# Fitting a minibinder to a TPM domain

How can a small protein cover a surface that mixes an exposed strand edge, oily patches and many positive charges? The strand offers backbone hydrogen bonds, while the side chains around it each call for different chemistry. That is the problem posed by our target, a TPM domain-containing protein from Comamonadaceae. All structures and outcomes here are a model's predictions, plausible but untested by experiment.

Target sequence: MFKTLRRILKHRWLDESDTHRAVPPAMVKRLMQRVAASEKRHSGEIRICVEAGLPMSYLWRGATARERAVTLFGKLRVWDTEHNNGVLVYLLLAEHAIELVADRGLNQHVPPAEWRAMTRRMGQAFSERRFEDGLTQALEELSAVLVRHFPLAEGEQHHNELPDRPVLG

Starting binder: MSEEAREALEELIEEMKILEQMIKKSVVLVIVSFDYDDDDDEPEYKELDFNGPEGKEQIKFIRDFQAYRLEQILKNA

A model of the two together, with the target as the first chain:
Amino acid sequence: MFKTLRRILKHRWLDESDTHRAVPPAMVKRLMQRVAASEKRHSGEIRICVEAGLPMSYLWRGATARERAVTLFGKLRVWDTEHNNGVLVYLLLAEHAIELVADRGLNQHVPPAEWRAMTRRMGQAFSERRFEDGLTQALEELSAVLVRHFPLAEGEQHHNELPDRPVLG
Amino acid sequence: MSEEAREALEELIEEMKILEQMIKKSVVLVIVSFDYDDDDDEPEYKELDFNGPEGKEQIKFIRDFQAYRLEQILKNA
Repeated sequence: MFKTLRRILKHRWLDESDTHRAVPPAMVKRLMQRVAASEKRHSGEIRICVEAGLPMSYLWRGATARERAVTLFGKLRVWDTEHNNGVLVYLLLAEHAIELVADRGLNQHVPPAEWRAMTRRMGQAFSERRFEDGLTQALEELSAVLVRHFPLAEGEQHHNELPDRPVLG
Repeated sequence: MSEEAREALEELIEEMKILEQMIKKSVVLVIVSFDYDDDDDEPEYKELDFNGPEGKEQIKFIRDFQAYRLEQILKNA
């Protein structure tokens, strides 16, 4: 009970204004432009989601950032790609948690050590409150993997969908 | 039923449909977890196979959460 209550208070102390300070609107626009530019060159999907804290229902059930990230992977349709090459970058500010969730198509081309190194680089930037630098670097690294292994030919079109805006909570 | 409750119900039904599609597709995920403010933590690599024991446990968590949300929608309808 005390652990759950303390966790609830921690997550409820943060709100959308804390998320906006970490990921301001201008930063969101720049990330969207980078995602859009990369998606013209590959057939995968990259989604970024930043939340201040977990929903109350998650906290009451003792759910983890990992469980939230898997649910969001489904909800944001990151699984819905022809080549199983979607990836979600999830950041939960209240718990300083990074969850990188990738479909099986990407895993065939990225060894476990490279996944860990990419995440560590994000974490180093985030621990210094350099959220744009960390997310931009991860986006560039993920984009490079996707362009290398899942390229679109010039003139070929990505699935008809606008670049995903980072989801802020 | 209020418009807010109806929208919540429609969203929940879509999420339930999405989960069943992911299960049917036999999704296998790579998950890398990291607490970036914990000096002792390192990024943890894990594979989650939706047809494996850990995947079935994750699916159960999602389904239980969906059932809970449905109950809350119906109580407040």

The 77-residue binder pairs its first strand with the target's edge, supported by a second strand and two helices. Each step mutates the working design, the best so far, and only improvements are carried forward.

## Step 1: M22L and Q58N

Problem: Might the M22L, Q58N variant be expected to bind more poorly?

Solution: Yes, poorer binding is expected. In the binder's first helix, M22 rests against target F73, G74 and W79, whereas leucine keeps only W79. In the second helix, shortening Q58 gives up packing on target V70 and leaves just a graze of E67. Lost reach at either position could be responsible. The starting design stays.

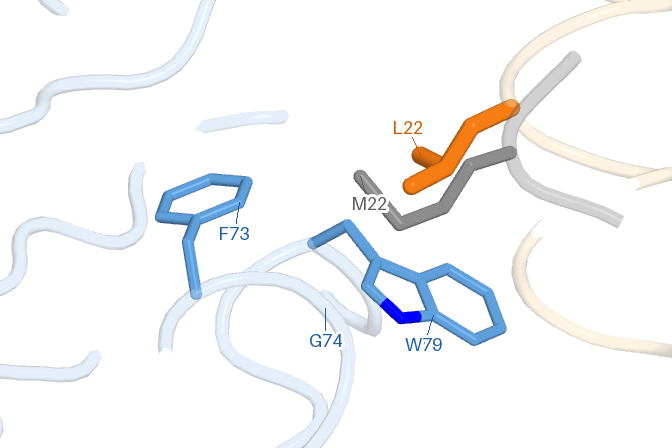
M22L beside target F73, G74 and W79, with the old side chain gray, the new one orange and target residues blue. In every panel, a dashed line is a polar contact in that particular model; the text counts only contacts that most of the models share.

## Step 2: F34S, E42D and F61L

Problem: Is the F34S, E42D, F61L variant predicted to bind worse than the working design?

Solution: No, it comes out about equivalent. On the first strand, S34 loses the ring's packing on target T119 and G123 but keeps the backbone hydrogen bond to I98. Binder D42 preserves a loop salt bridge to target R120, while L61 in the second helix only brushes target E67, where phenylalanine packs. Both rings seem dispensable in this setting.

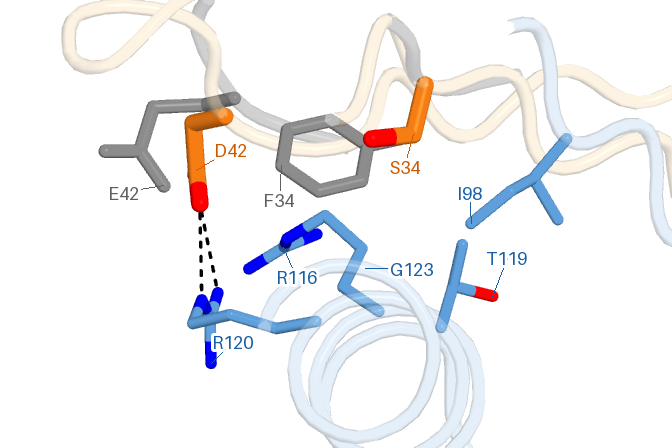
F34S and E42D with target I98, T119, R120 and G123.

## Step 3: E15W, Y45W and F61N

Problem: What binding outcome is expected from E15W, Y45W and F61N?

Solution: Likely comparable to the working design. In the first helix, W15 trades a salt bridge with target K75 for packing along T71, G74 and K75. On the second strand, W45 still lies against target P112, W115 and R116, but the hydrogen bonds from binder Y45 and E47 to target N107 disappear. Binder N61 hardly reaches target E67. Gains and losses may cancel.

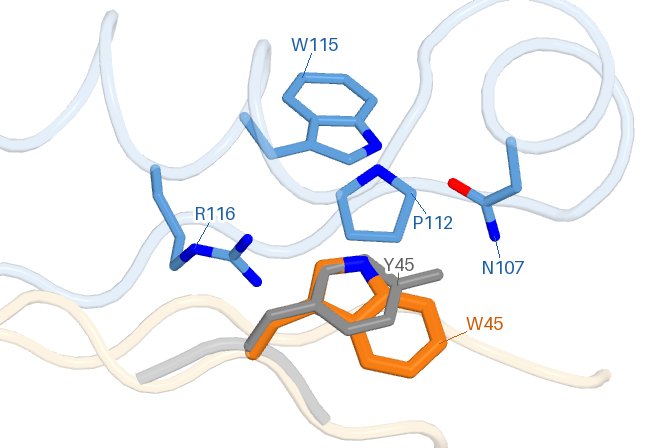
Y45W among target N107, P112, W115 and R116.

## Step 4: V30G

Problem: Is V30G a gain, a loss or neutral for predicted binding?

Solution: A gain. Glycine keeps the first strand's backbone hydrogen bond to target A102 while giving up valine's packing on N107 and W115. Binder V32 picks up target R116, and binder Y45 and E47 lose their hydrogen bonds to target N107. Removing the side chain may let the strand settle differently, though the contacts do not clearly explain the benefit. V30G joins the working design.

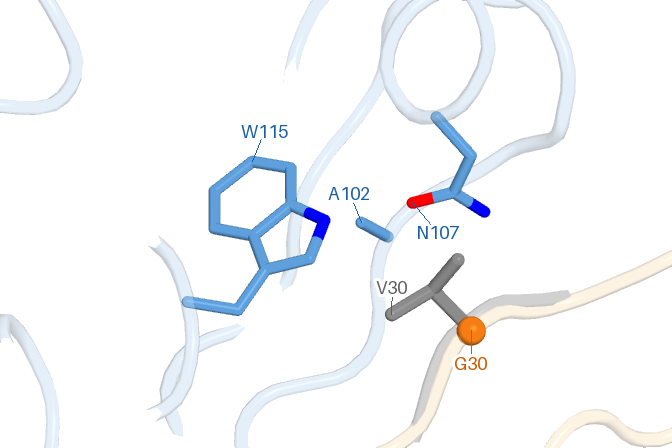
V30G near target A102, N107 and W115.

## Step 5: F34S and D37Y

Problem: What impact do F34S and D37Y have on binding strength?

Solution: Predicted strength is essentially unaffected. Serine again keeps the backbone bond to target I98 without the ring's packing. In the following loop, Y37 retains contact with target H96 and adds S127, for no net advantage.

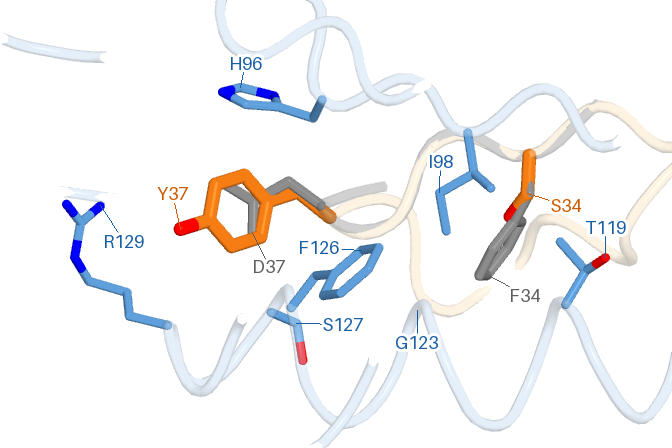
F34S and D37Y with target H96, I98, T119, G123 and S127.

## Step 6: F34A and F50M

Problem: Might F34A with F50M be expected to weaken binding?

Solution: No, this variant should bind better. Binder A34 sheds packing on target I98, T119 and G123 but keeps its backbone bond, and loop residue M50 takes over phenylalanine's contact with target V70. Binder D37 gains a hydrogen bond to target H96 and a salt bridge to R129, and binder Q58 bonds to target T71. These polar links may outweigh contacts lost along the first helix, but neither mutation can be credited alone. Both are carried forward.

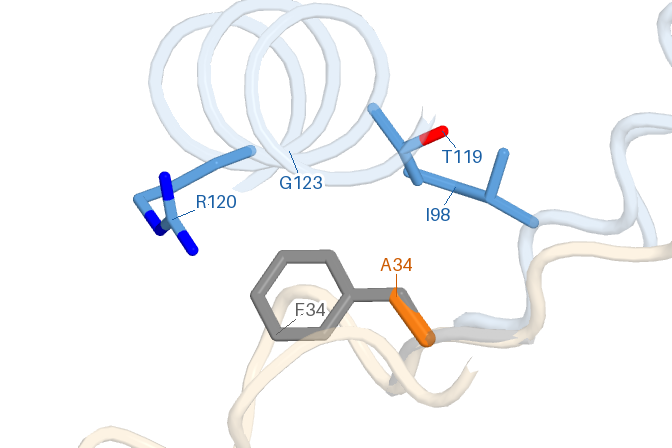
F34A facing target I98, T119, R120 and G123.

## Step 7: A34Y and E47V

Problem: Is the A34Y, E47V variant a worse binder than the working design?

Solution: Yes, it is predicted to be worse. Tyrosine restores ring packing on target I98, T119 and G123, but binder D37 loses its polar links to target H96 and R129. Position 47, on the binder's second strand, has no steady target contact before or after. This step cannot separate the two effects.

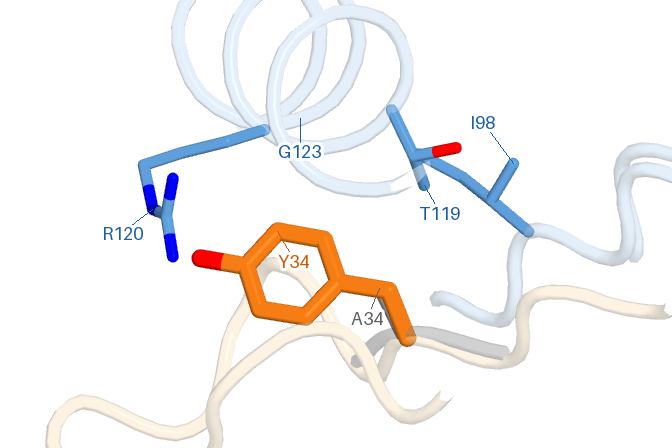
A34Y beside target I98, T119, R120 and G123.

## Step 8: V27L

Problem: How is V27L expected to bind relative to the working design?

Solution: Probably comparably. The binder's loop valine only skims target F73, W79, D103 and R104, while the longer leucine settles against W79. Meanwhile binder L29 and M50 slip off target V70, perhaps offsetting that contact.

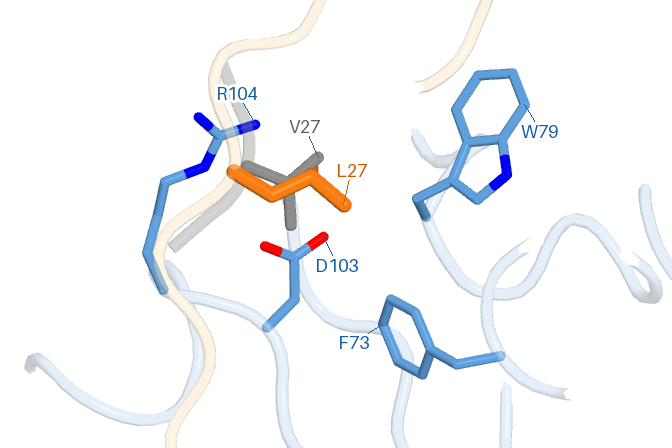
V27L near target F73, W79, D103 and R104.

## Step 9: D64E

Problem: Does D64E count as a gain, a loss or neutral for modelled binding?

Solution: Neutral. An extra methylene lets this second-helix acid form a salt bridge with target R61, which aspartate scarcely reaches. Surface charge pairs compete with water, which may explain the small return.

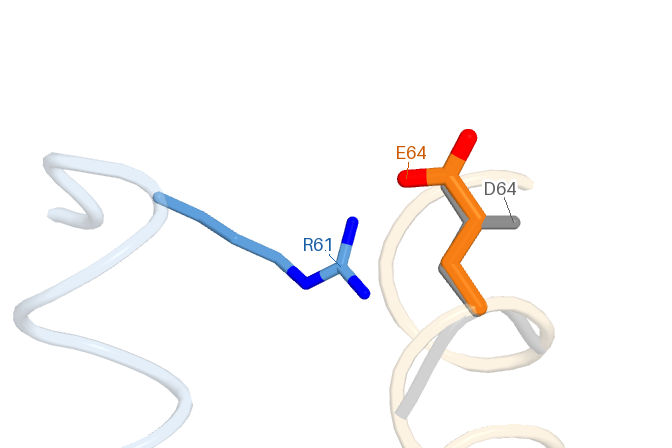
D64E opposite target R61.

## Step 10: F61K

Problem: What does F61K do to binding strength?

Solution: Predicted strength decreases sharply. Binder F61 now nestles against target Y58, A63 and E67. Lysine replaces this packing with a salt bridge to E67, while binder Q58 loses its bond to target T71 and binder Y68 leaves target S57. Leucine and asparagine are tolerated in steps 2 and 3, so the ring may matter more now that its contacts are broader, or a positive charge may sit badly near target R61.

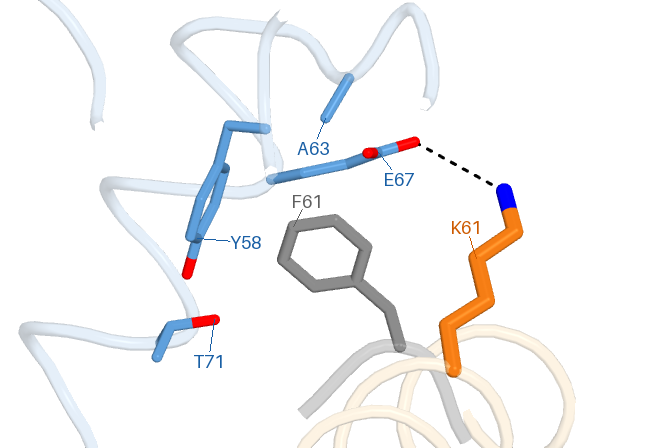
F61K among target Y58, A63, E67 and T71.

## Step 11: A34K

Problem: Might the A34K variant be expected to bind more poorly?

Solution: No, binding should be similar. Lysine's long chain lies along target T119 and G123, and the backbone bond to I98 persists. Filling this space appears to add little.

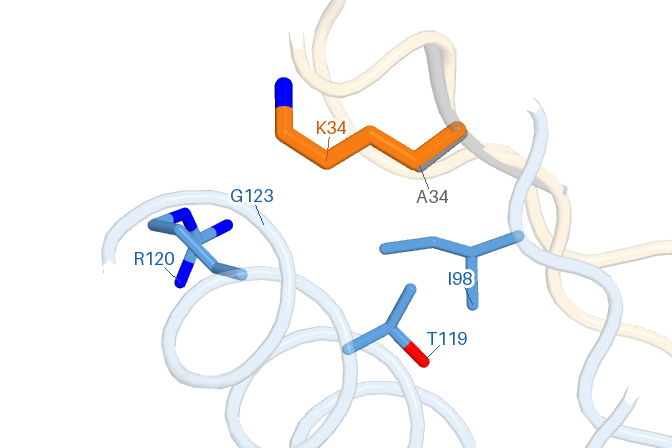
A34K alongside target I98, T119, R120 and G123.

## Step 12: A34Y and D64E

Problem: Is predicted binding worse with A34Y and D64E?

Solution: No, it is about equivalent. Tyrosine again covers target I98, T119 and G123 as binder D37 loses its polar links, and binder E64 pairs with target R61. Since D64E alone is neutral, suspicion for step 7 shifts toward E47V, although compensation here remains possible.

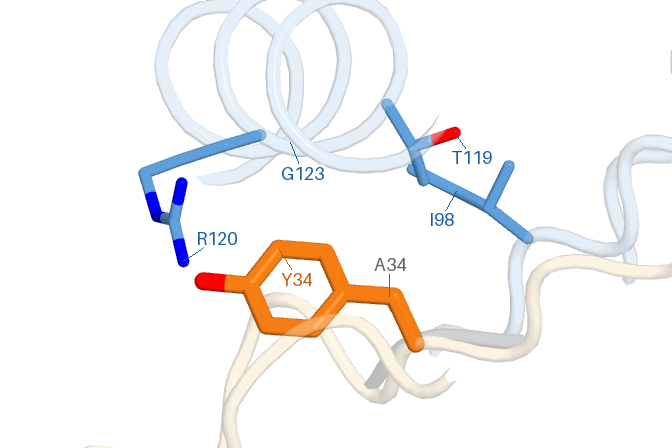
A34Y with target I98, T119, R120 and G123.

## Step 13: K46S, E47V and M50F

Problem: What should we expect for binding from K46S, E47V and M50F?

Solution: Likely a large impairment. On the second strand, S46 swaps a like-charge encounter with target R66 for a hydrogen bond, and V47 grazes the same arginine. Binder F50 keeps the contact with target V70. Farther off, binder Q21 loses its bond to target R77 and binder Y68 leaves target S57, though binder E54 gains a salt bridge to target R66. These contacts hardly explain so large a drop. E47V again accompanies a setback, but is not isolated.

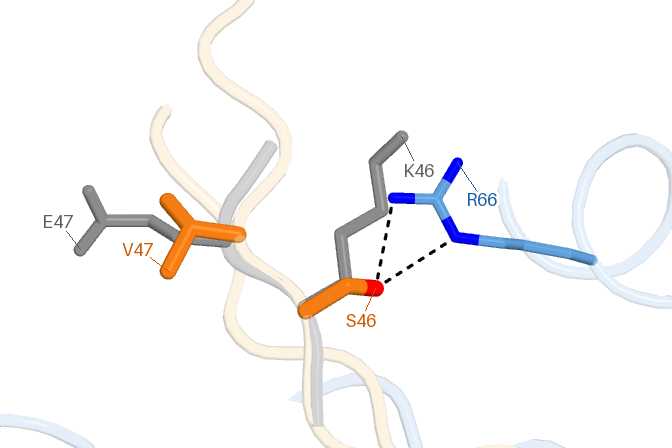
K46S and E47V near target R66.

## Step 14: D37E

Problem: Is D37E a gain, a loss or neutral for computed binding?

Solution: Neutral. The longer loop acid still leans on target H96 and pairs with R129, but drops the hydrogen bond to H96. Keeping the charge may be enough.

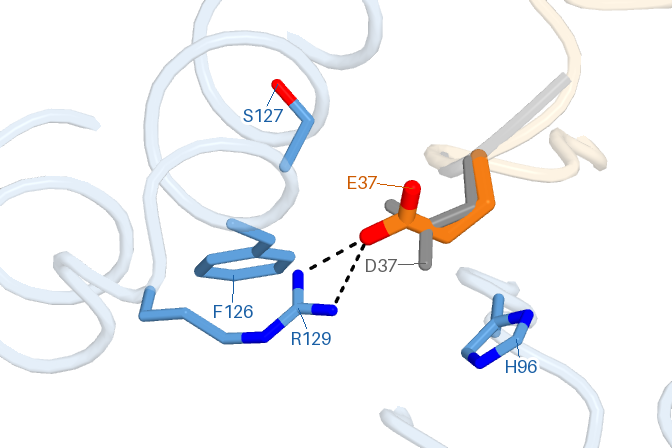
D37E beside target H96, F126, S127 and R129.

## Step 15: K46S, D64E and F65Q

Problem: How do K46S, D64E and F65Q affect binding strength?

Solution: Predicted strength increases. Binder S46 replaces a positive charge near target R66 with a hydrogen bond, and binder E64 forms a salt bridge with target R61. In the second helix, Q65 keeps phenylalanine's packing on target S57 and Y58 while its amide bonds to S57. Better polar matching is a plausible cause, but the credit belongs to the combination. All three mutations are kept.

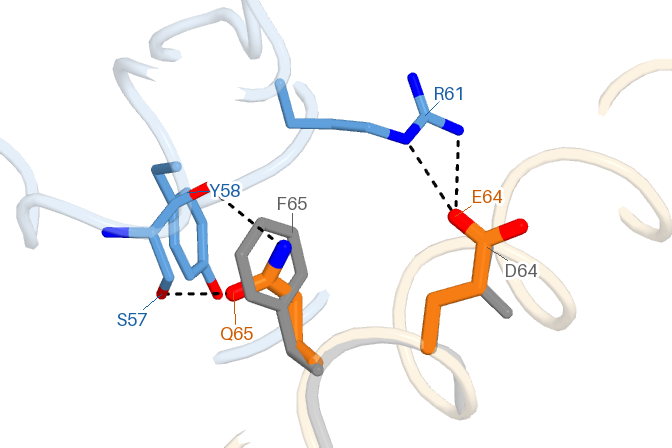
F65Q and D64E with target S57, Y58 and R61.

## What this target wants

The best design combines V30G, F34A, K46S, F50M, D64E and F65Q. It is predicted to bind far better than the start, with a confidently modelled interface.

Final binder: MSEEAREALEELIEEMKILEQMIKKSVVLGIVSADYDDDDDEPEYSELDMNGPEGKEQIKFIREQQAYRLEQILKNA

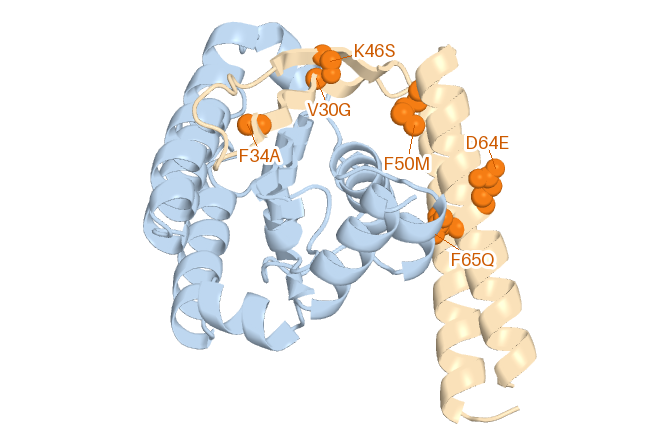
The final complex, with the target pale blue, the binder pale orange and side chains that differ from the start as orange spheres.

The predictions favor a strand whose backbone, at binder positions 28, 30, 32, 34 and 36, pairs with target R104, A102, L100, I98 and H96. Glycine beats valine at 30, while 34 accepts varied side chains and needs no more than alanine. Hydrophobic packing surrounds this pairing: binder M22 on target W79, binder L29 and M50 on target V70, binder Y36 on target F126, and binder Y45 on target W115.

Around that core, the favored design offers acids at 37, 42 and 64 to target R129, R120 and R61. It places serine at 46, keeps phenylalanine at 61, and uses glutamines at 58 and 65 to both pack and hydrogen bond. The predictions argue against lysine at 61, against shortening 22 and 58 together and, less certainly, against valine at 47.